# Fitting an antibody to an HMA domain

The target was an HMA domain-containing protein from a Nitrospinota bacterium: MAQTTIHIDGMTCGHCANWVSEALKKLDGVTSVSVSVGEKNALVEHDEEKVTEEMMVSAVEQAGYSVKSFE

The starting binder was an antibody Fv: VH: QVQLQQSGPELVRPGASVKMSCKASGYLSTSQQAHWVKQRPGQALEWIGMILLRFGTTTLNQKFRGKATLNVDKSSNTAYMQLSSLTSEDSAVYYCARFLRGIFYWGQGTTLTVSS VL: DIQMTQSPASLSASVGETVTITCRASENIKDHLTWYQQKQGKSPQLLVYNADDLGEGVPSRFSGSGSGTQFSLKINSLQPEDFGGYFCQHIDNGISTFGGGTKLEVK

The two are predicted to dock like this:
């Protein structure tokens, strides 16, 4: 299990957090998602073998948001 | 200040192909999700498909598979749609749109007329 | 695929009346529902997004409500400029679906 922090451009409200959280939770191998509007990030716990960075970027972008960076 | 600018109207013959463009600027320049929508005169809106600019990956409405091809030029922030094997059924206004932060932002539309 | 059923298809009303337009989704779409106005020959104009959030600059006589599968757009005290077309839209996971539309005509 790994933890990835995704920095997301333009998260300003609770609706933003819901869209992003819903999209990431749909990925097979994601066990938890914690979205912080104040920090403008999502903390994702996931299976390294099932979930790639590209998959997480694609999910965030399909939710209508832009990924700024990873940690 | 126009944030989505579509290419101009097209008049083409049956059997031809046409390529339309949609350039994003300003607030929409960071958006990654581009859509295309068809509307025939007096009819409802019909979703054609979506392309992610970063990856070039597409999701098409099954109705438009083989008819529409979506592409992007990331450096110019421009989405493209090509329509092939044109018939009179393809005469419509075609909108591009960007989905960003819960809102679908529309271009001004491109009118396509297929006439013999 | 999610189906959006919009009703009525046509509606006649007078200035000053209050009207309601509905959209029904074939499955639970939470609050992911948008309402638009479309004048003849123009692109759609945002009214309400996330089911009940009023778009910037949209008059307060417009309001949206609902969640899950049933959604409504309400227009209080119709103005002359409110006559025209209205559509709902659902979008999720990069896929969009539109309601069939409602034509609001002056009585």
């Amino acid at each position: 299990m790994a933890q990835t922090t995704i920095h997301i451009d333009g998260m300003t409200c609770g609706h933003c957090a819901n869209w992003v959280s819903e999209a990431l939770k749909k990925l097979d191998g994601v066990t938890s998602v914690s979205v912080s509007v104040g920090e403008k990030n999502a903390l994702v716990e996931h299976d390294e073998e099932k979930v790639t960075e590209e998959m997480m970027v694609s999910a965030v972008e399909q939710a209508g948001y832009s990924v700024k960076s990873f940690e | 200040q126009v944030q989505l600018q579509q290419s101009g109207p097209e008049l083409v013959r049956p059997g031809a192909s046409v390529k339309m463009s949609c350039k994003a600027s300003g607030y929409l320049s960071t958006s990654q999700q581009a859509h295309w929508v068809k509307q025939r005169p007096g009819q409802a809106l019909e979703w054609i498909g979506m392309i992610l600019l970063r990856f070039g990956t597409t999701t098409l409405n099954q109705k438009f598979r083989g008819k529409a091809t979506l592409n992007v030029d990331k450096s110019s922030n421009t989405a493209y749609m090509q329509l092939s094997s044109l018939t009179s059924e393809d005469s419509a206004v075609y909108y591009c749109a960007r989905f960003l932060r819960g809102i679908f932002y529309w271009g001004q539309g491109t009118t396509l007329t297929v006439s013999s | 695929d999610i189906q959006m059923t919009q009703s009525p298809a046509s509606l006649s009303a007078s200035v000053g009346e209050t009207v309601t337009i509905t959209c029904r989704a074939s499955e639970n779409i939470k609050d992911h529902l948008t309402w638009y106005q479309q004048k003849q020959g123009k692109s759609p104009q945002l009214l309400v997004y996330n089911a009940d959030d009023l778009g910037e600059g949209v008059p307060s006589r417009f309001s949206g409500s609902g969640s899950g599968t049933q959604f409504s757009l309400k227009i209080n005290s119709l103005q002359p400029e409110d006559f025209g077309g209205y559509f709902c839209q659902h979008i999720d996971n990069g896929i969009s679906t539109f309601g069939g539309g409602t034509k609001l005509e002056v009585k």

Residues are numbered sequentially along each chain, not by an antibody scheme. The site spanned two helical stretches of the target. One carried His15, Trp19, Glu22 and Lys26 and mostly faced the light chain. The other, from Glu54 to Ala63, faced the heavy chain, as did nearby Gly10, Gly64, Tyr65 and Ser66.

Each round was compared with the baseline, the best design up to that point. All structures and changes in binding were predicted, and none was measured.

## The centre of the site and its charged rim

Round 1 combined heavy-chain p.Phe99Tyr with light-chain p.Asp92Glu and was predicted to be neutral, so the baseline stayed. Phe99 had rested against target Trp19, Ala63 and Gly64, whereas the more polar tyrosine kept only Gly64. Glu92 preserved the salt bridge to target Lys26. Light-chain hydrogen bonds to target Trp19 and Glu22 disappeared without an evident cost.

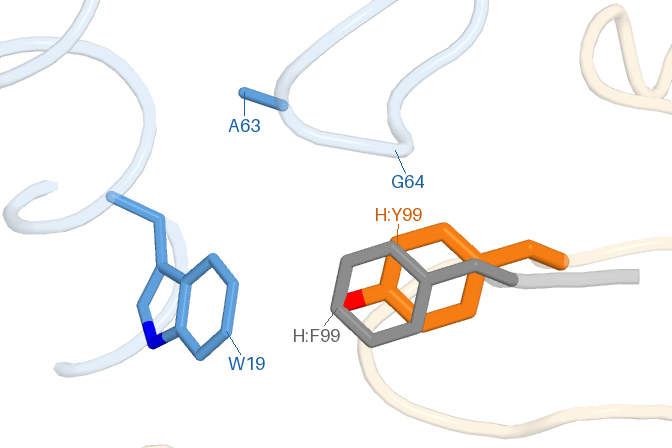
Heavy-chain p.Phe99Tyr, with the old side chain in gray, the new one in orange, and target Trp19, Ala63 and Gly64 in blue. Only one of the repeated predictions is pictured each time, with dashes for its possible hydrogen bonds; only those that persist from model to model count as bonds in the text.

In round 2, heavy-chain p.Leu52His and light-chain p.Lys30Arg made the modelled interaction weaker. Leu52 had lain against target Glu61 and Gln62, and Lys30 had paired with target Glu22. The variant could not be placed reliably, leaving its contacts unknown. Since arginine kept the charge, the polar histidine ring was a plausible but unproven cause.

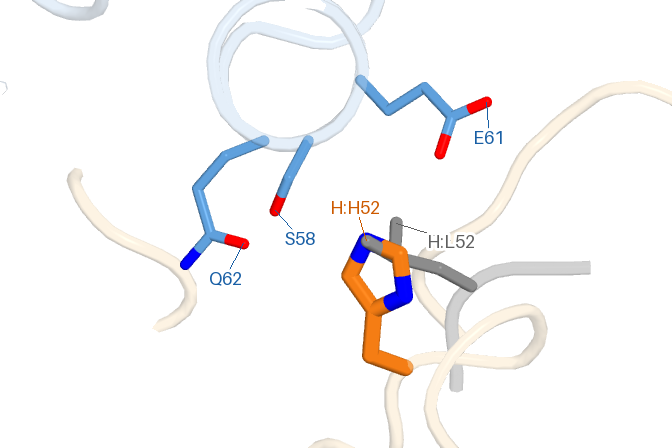
Heavy-chain p.Leu52His beside target Ser58, Glu61 and Gln62.

Round 3 tried heavy-chain p.Phe55Ile and p.Leu100Phe, which left predicted binding about the same and were not kept. Phe55 had covered target Glu54, Val57 and Ser58, while isoleucine only grazed that helix. Position 100 stayed marginal despite its new ring. Fresh polar contacts, including a salt bridge from heavy-chain Arg54 to target Glu54, may have offset the lost packing.

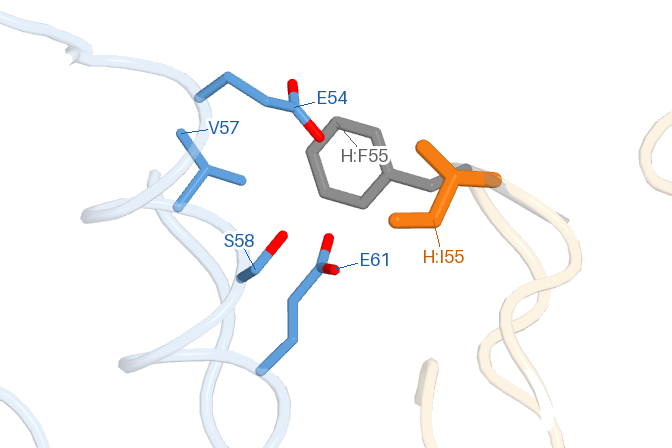
Heavy-chain p.Phe55Ile with target Glu54, Val57, Ser58 and Glu61.

With heavy-chain p.Leu52Ile and light-chain p.Ile91Pro, the round 4 design was less likely to bind, by the model. Ile91 had only brushed target Trp19, and no dependable arrangement emerged for the variant. Proline might have distorted the loop, or isoleucine's branching might have fitted poorly against target Glu61 and Gln62.

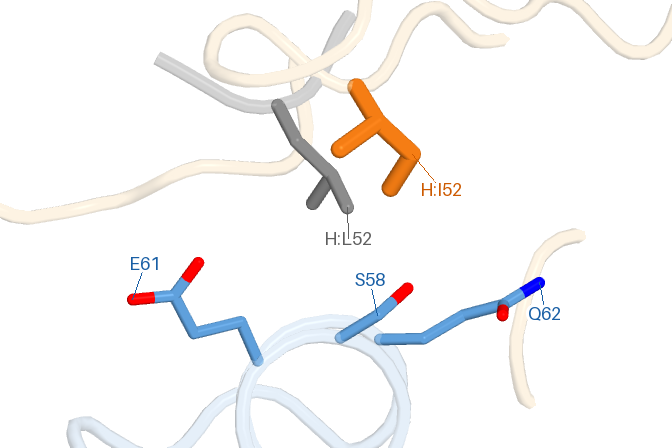
Heavy-chain p.Leu52Ile near target Ser58, Glu61 and Gln62.

Round 5 paired heavy-chain p.Phe99Tyr with light-chain p.Lys30Leu and was predicted to be deleterious. Tyrosine again retained only target Gly64, while Leu30 gave up lysine's salt bridge to target Glu22 and found no lasting contact. Because tyrosine had been tolerated in round 1, the missing charge pair was the likelier explanation.

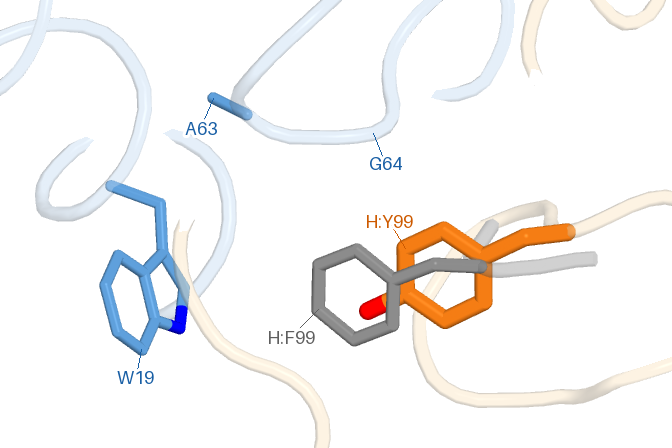
Heavy-chain p.Phe99Tyr facing target Trp19, Ala63 and Gly64.

Round 6 introduced heavy-chain p.Leu52Asn and p.Arg101Met, and the modelled interaction got weaker. Arg101 had lain along target Gly10 and Tyr65, its backbone hydrogen-bonded to that of Gly64. Without a trustworthy model of the new complex, losing that arginine could not be separated from making position 52 polar.

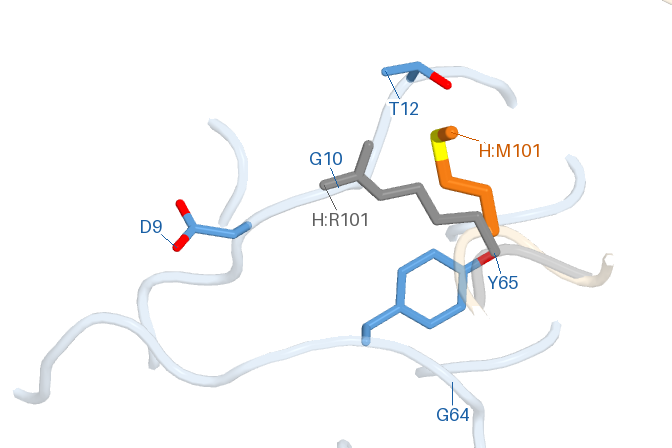
Heavy-chain p.Arg101Met among target Asp9, Gly10, Thr12, Gly64 and Tyr65.

In round 7, heavy-chain p.Leu100Ser and light-chain p.His32Arg made the modelled interaction stronger, and both entered the baseline. Serine, like leucine, scarcely reached target Gly64. Arg32 lost histidine's hydrogen bond to target Glu22 but stayed against Trp19, and light-chain Asn93 gained a backbone hydrogen bond to target Gln62. Arginine's flat, positive tip often suits a tryptophan ring, although neither replacement was tested alone.

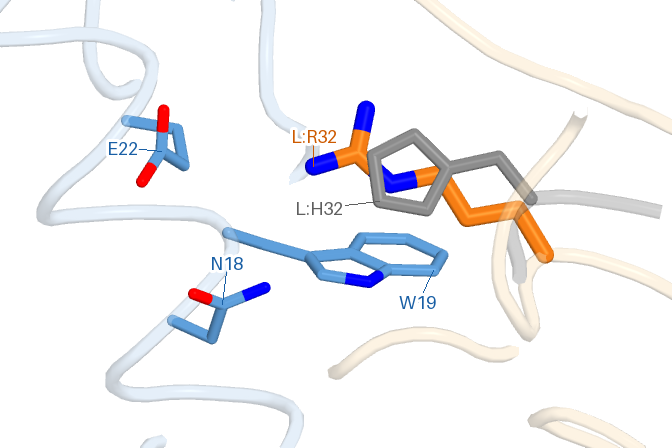
Light-chain p.His32Arg beside target Asn18, Trp19 and Glu22.

## Along the acidic helix

Round 8 combined heavy-chain p.Leu52Val with light-chain p.Gly94Ile and was predicted to be strongly deleterious. The antibody shifted, moving position 52 from target Glu61 to Gln62 and position 94 from the edge of Gln62 towards Lys26. Heavy-chain hydrogen bonds to target Ser66 and Glu61 were lost. Either the shorter valine or the bulk replacing glycine could have upset the fit.

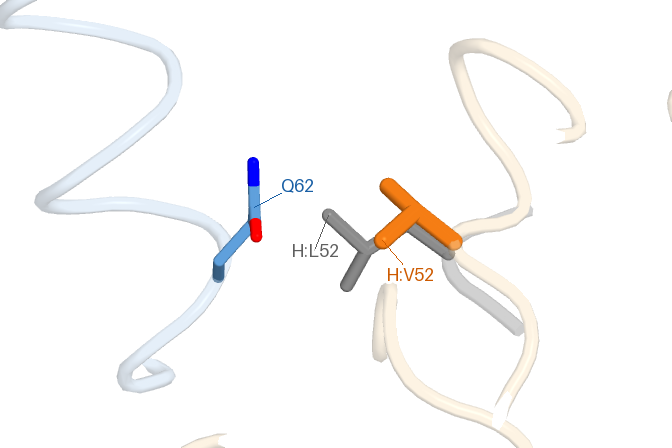
Heavy-chain p.Leu52Val near target Gln62, with the old binder laid onto the new pose.

Heavy-chain p.Phe55Tyr and light-chain p.Gly94Leu followed in round 9, and the modelled interaction became much weaker. Tyr55 kept target Glu54 and Ser58 but lost Val57. Leu94 pressed against target Gln62, while neighbouring Asn93 lost its backbone hydrogen bond to that residue. Together with round 8, this suggested that the light-chain loop needed glycine's small size or flexibility.

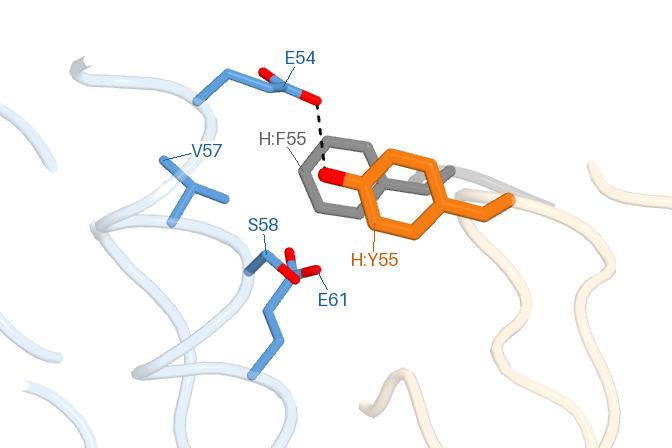
Heavy-chain p.Phe55Tyr with target Glu54, Val57, Ser58 and Glu61.

Round 10, with heavy-chain p.Leu52Glu and p.Ser100Asn, gave a design far less likely to bind, by the model. No reliable binding geometry was found. Position 100 had hardly met the target, but Leu52 had sat against target Glu61, so repulsion between the glutamates was a reasonable guess.

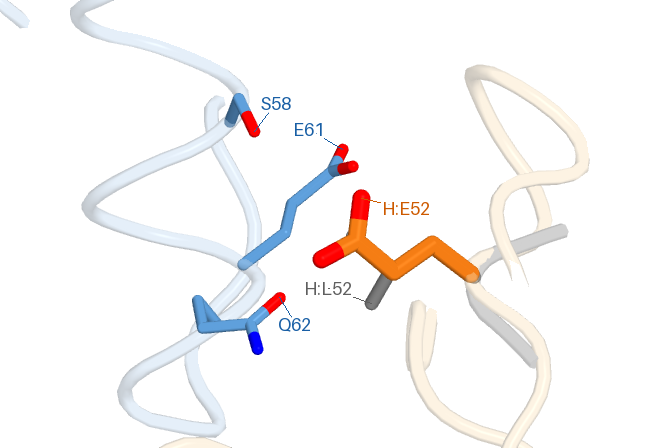
Heavy-chain p.Leu52Glu near target Ser58, Glu61 and Gln62, with the variant laid onto the earlier design's pose.

Round 11 brought heavy-chain p.Gln32Lys and p.Ser100Leu, a pair predicted to be beneficial and carried forward. Gln32 had touched target Glu61, and lysine reached Ser66 as well. The restored Leu100 still only skimmed target Gly64, while heavy-chain Arg54 gained a hydrogen bond to the backbone of target Val67. A positive side chain probably suited this acidic surface, though its effect was not isolated.

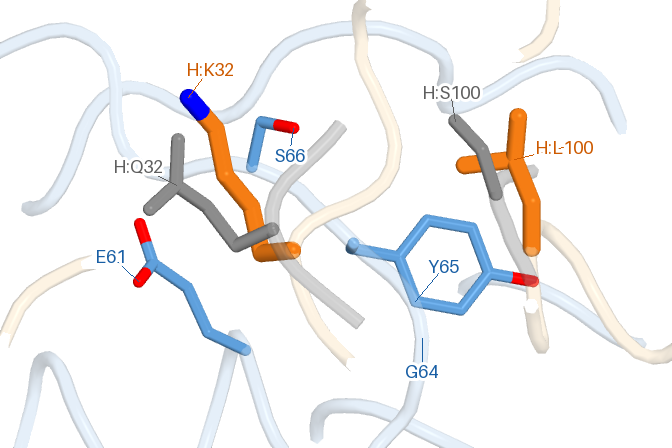
Heavy-chain p.Gln32Lys and p.Ser100Leu with target Glu61, Gly64, Tyr65 and Ser66.

Round 12 tested heavy-chain p.Thr57Glu alone; it was predicted to be neutral and was not adopted. Threonine had made no consistent contact. Glutamate formed a hydrogen bond to target Ser58 but also approached the like charge of Glu54, and the effects may have cancelled.

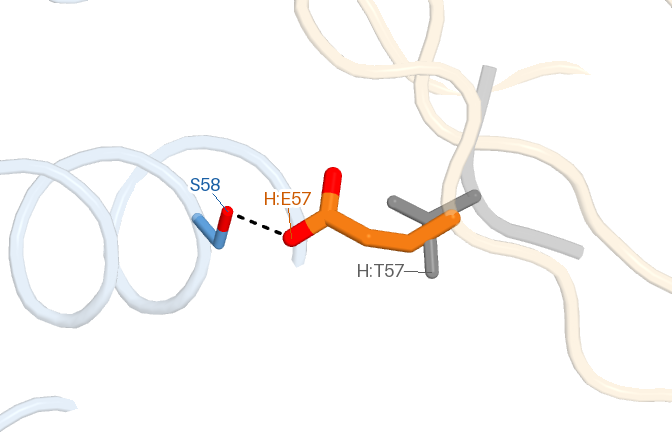
Heavy-chain p.Thr57Glu beside target Ser58.

## The light-chain edge and the loop around target Gly64

In round 13, light-chain p.Asp53Asn and p.Asp92Arg weakened the modelled interaction greatly. Asp53 had hydrogen-bonded to target His15, and Asp92 had formed a salt bridge with target Lys26. The variant's placement was too uncertain to interpret. Reversing the charge opposite Lys26 plausibly hurt, given that glutamate had been tolerated there in round 1.

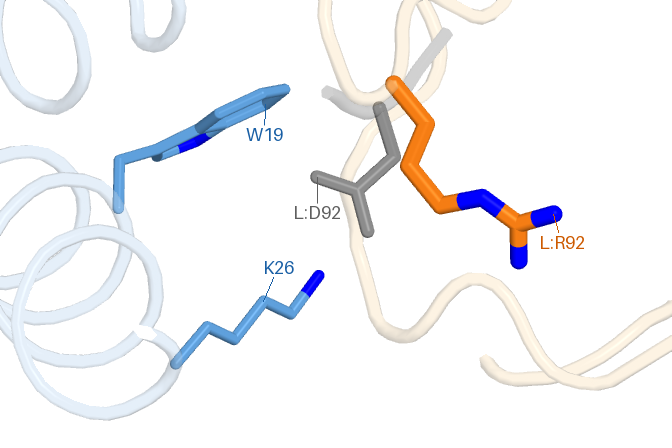
Light-chain p.Asp92Arg near target Trp19 and Lys26.

Round 14 made heavy-chain p.Phe99Arg and p.Arg101Gly, which together were predicted to be deleterious. Arg99 kept target Ala63 and Gly64 and bonded to the backbone of Gln62, but left Trp19. Gly101 made a backbone hydrogen bond to target Tyr65, yet had no side chain to cover it or Gly10. The new polar contacts apparently did not repay the lost packing.

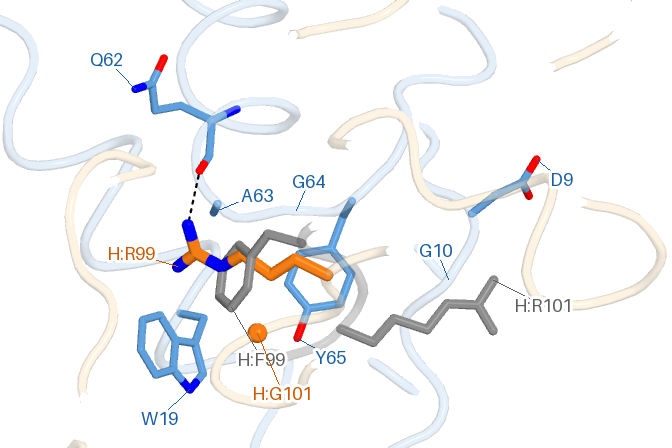
Heavy-chain p.Phe99Arg and p.Arg101Gly among target Gly10, Trp19, Gln62, Ala63, Gly64 and Tyr65.

## Heavy-chain contacts from target Glu54 to Tyr65

Round 15 tested heavy-chain p.Gln33Asn, and the modelled interaction got much stronger, giving a new baseline. Glutamine had hydrogen-bonded to the target backbone at Glu61 and Gln62; asparagine, a carbon shorter, kept the Glu61 bond. Light-chain Arg32 gained a bond to the backbone of target Asn18, while some other contacts faded. The credit belonged to this lone replacement, but the contacts did not explain so large a gain. Perhaps the shorter amide fitted with less strain.

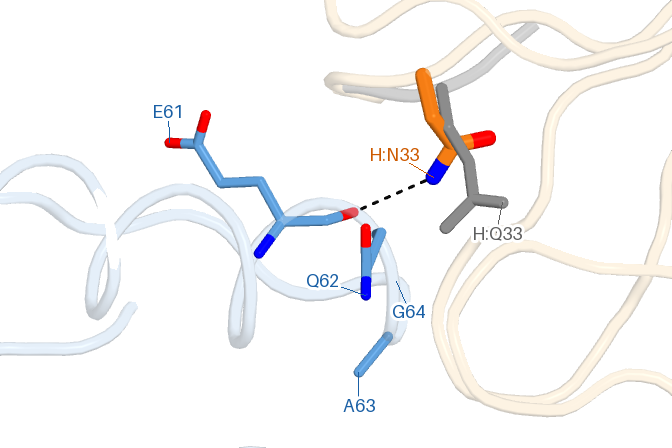
Heavy-chain p.Gln33Asn beside target Glu61, Gln62, Ala63 and Gly64.

With heavy-chain p.Phe55Leu in round 16, the design was about as likely to bind, by the model, and the baseline stood. Leucine stayed against target Glu54 but lost Val57. As in round 3, a nonpolar side chain seemed adequate without an aromatic ring.

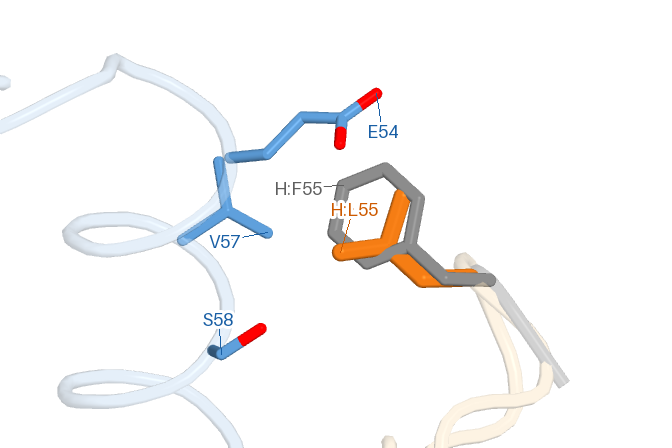
Heavy-chain p.Phe55Leu with target Glu54, Val57 and Ser58.

Round 17 joined heavy-chain p.Asn33Gln to p.Arg101Gly, and the modelled interaction was far weaker. Gln33 recovered its bond to the backbone of target Gln62. Gly101 held the backbone bond to target Gly64 but lost the packing against Gly10 and Tyr65. Undoing round 15 could account for much of the drop, so glycine's share was uncertain.

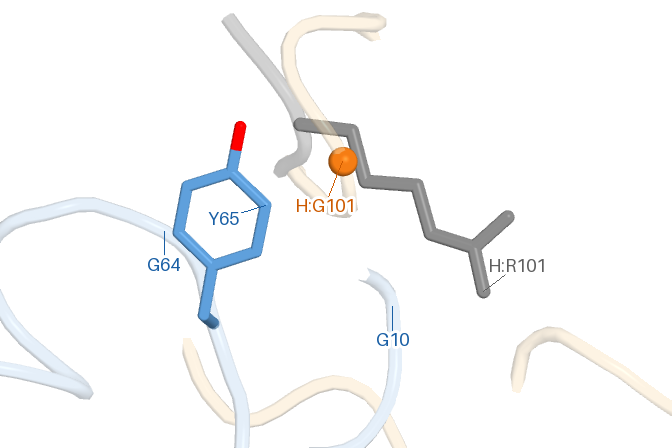
Heavy-chain p.Arg101Gly near target Gly10, Gly64 and Tyr65.

In round 18, heavy-chain p.Asn33Tyr and p.Phe99Asn were predicted to be highly deleterious. The variant had no convincing placement on the target. Tyrosine may have been too bulky where Asn33 had met the backbone of target Glu61, and Asn99 too small and polar to cover target Trp19 and Ala63.

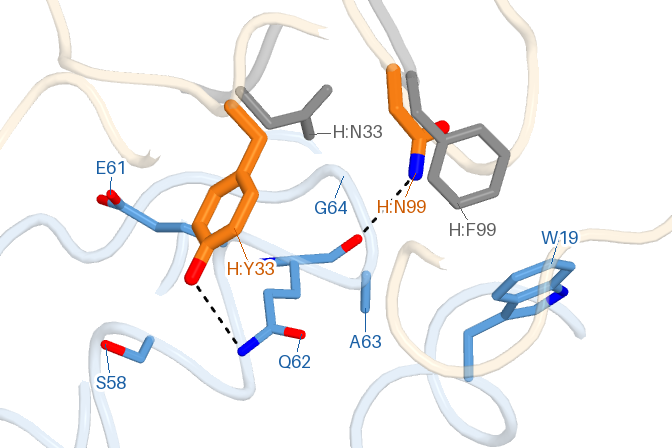
Heavy-chain p.Asn33Tyr and p.Phe99Asn with target Trp19, Ser58, Glu61, Gln62, Ala63 and Gly64.

## The whole interface

The best design overall came from round 15: VH: QVQLQQSGPELVRPGASVKMSCKASGYLSTSKNAHWVKQRPGQALEWIGMILLRFGTTTLNQKFRGKATLNVDKSSNTAYMQLSSLTSEDSAVYYCARFLRGIFYWGQGTTLTVSS VL: DIQMTQSPASLSASVGETVTITCRASENIKDRLTWYQQKQGKSPQLLVYNADDLGEGVPSRFSGSGSGTQFSLKINSLQPEDFGGYFCQHIDNGISTFGGGTKLEVK

It carried heavy-chain p.Gln32Lys and p.Gln33Asn and light-chain p.His32Arg, with heavy-chain position 100 back at leucine. Its interface was modelled with confidence, and its predicted binding was far stronger than at the start.

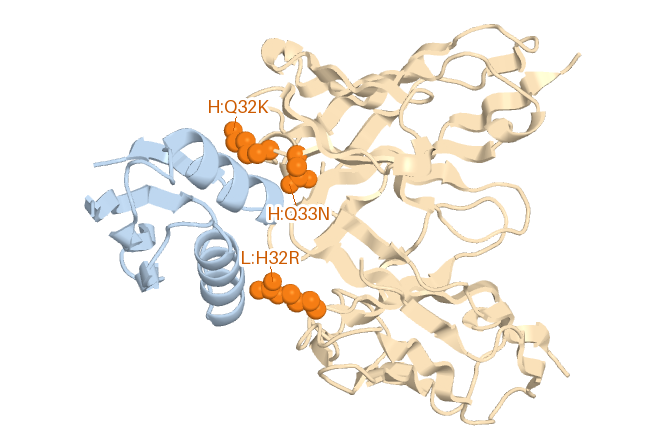
The final complex, with the target in pale blue, the binder in pale orange and side chains that differ from the start as orange spheres.

Along the acidic helix, the predictions favored positive heavy-chain residues, Lys32 and Arg54, around target Glu61. The clearest preference was for a short amide at heavy-chain position 33, bonded to the target backbone. Heavy-chain Leu52 and a nonpolar residue at 55 supplied packing, while Phe99 covered target Trp19 and Ala63, and the long heavy-chain Arg101 covered target Gly10 and Tyr65.

In the light chain, they favored arginine at 32 against target Trp19, lysine at 30 opposite target Glu22, an acid at 92 opposite target Lys26, and glycine at 94.

The changes to avoid, by the model, were replacing heavy-chain Leu52 or Arg101, putting arginine or asparagine at heavy-chain 99, adding bulk at light-chain 94, and breaking the light-chain salt bridges. Each of these warnings rested on paired replacements, so they were less certain than the preference for heavy-chain Asn33.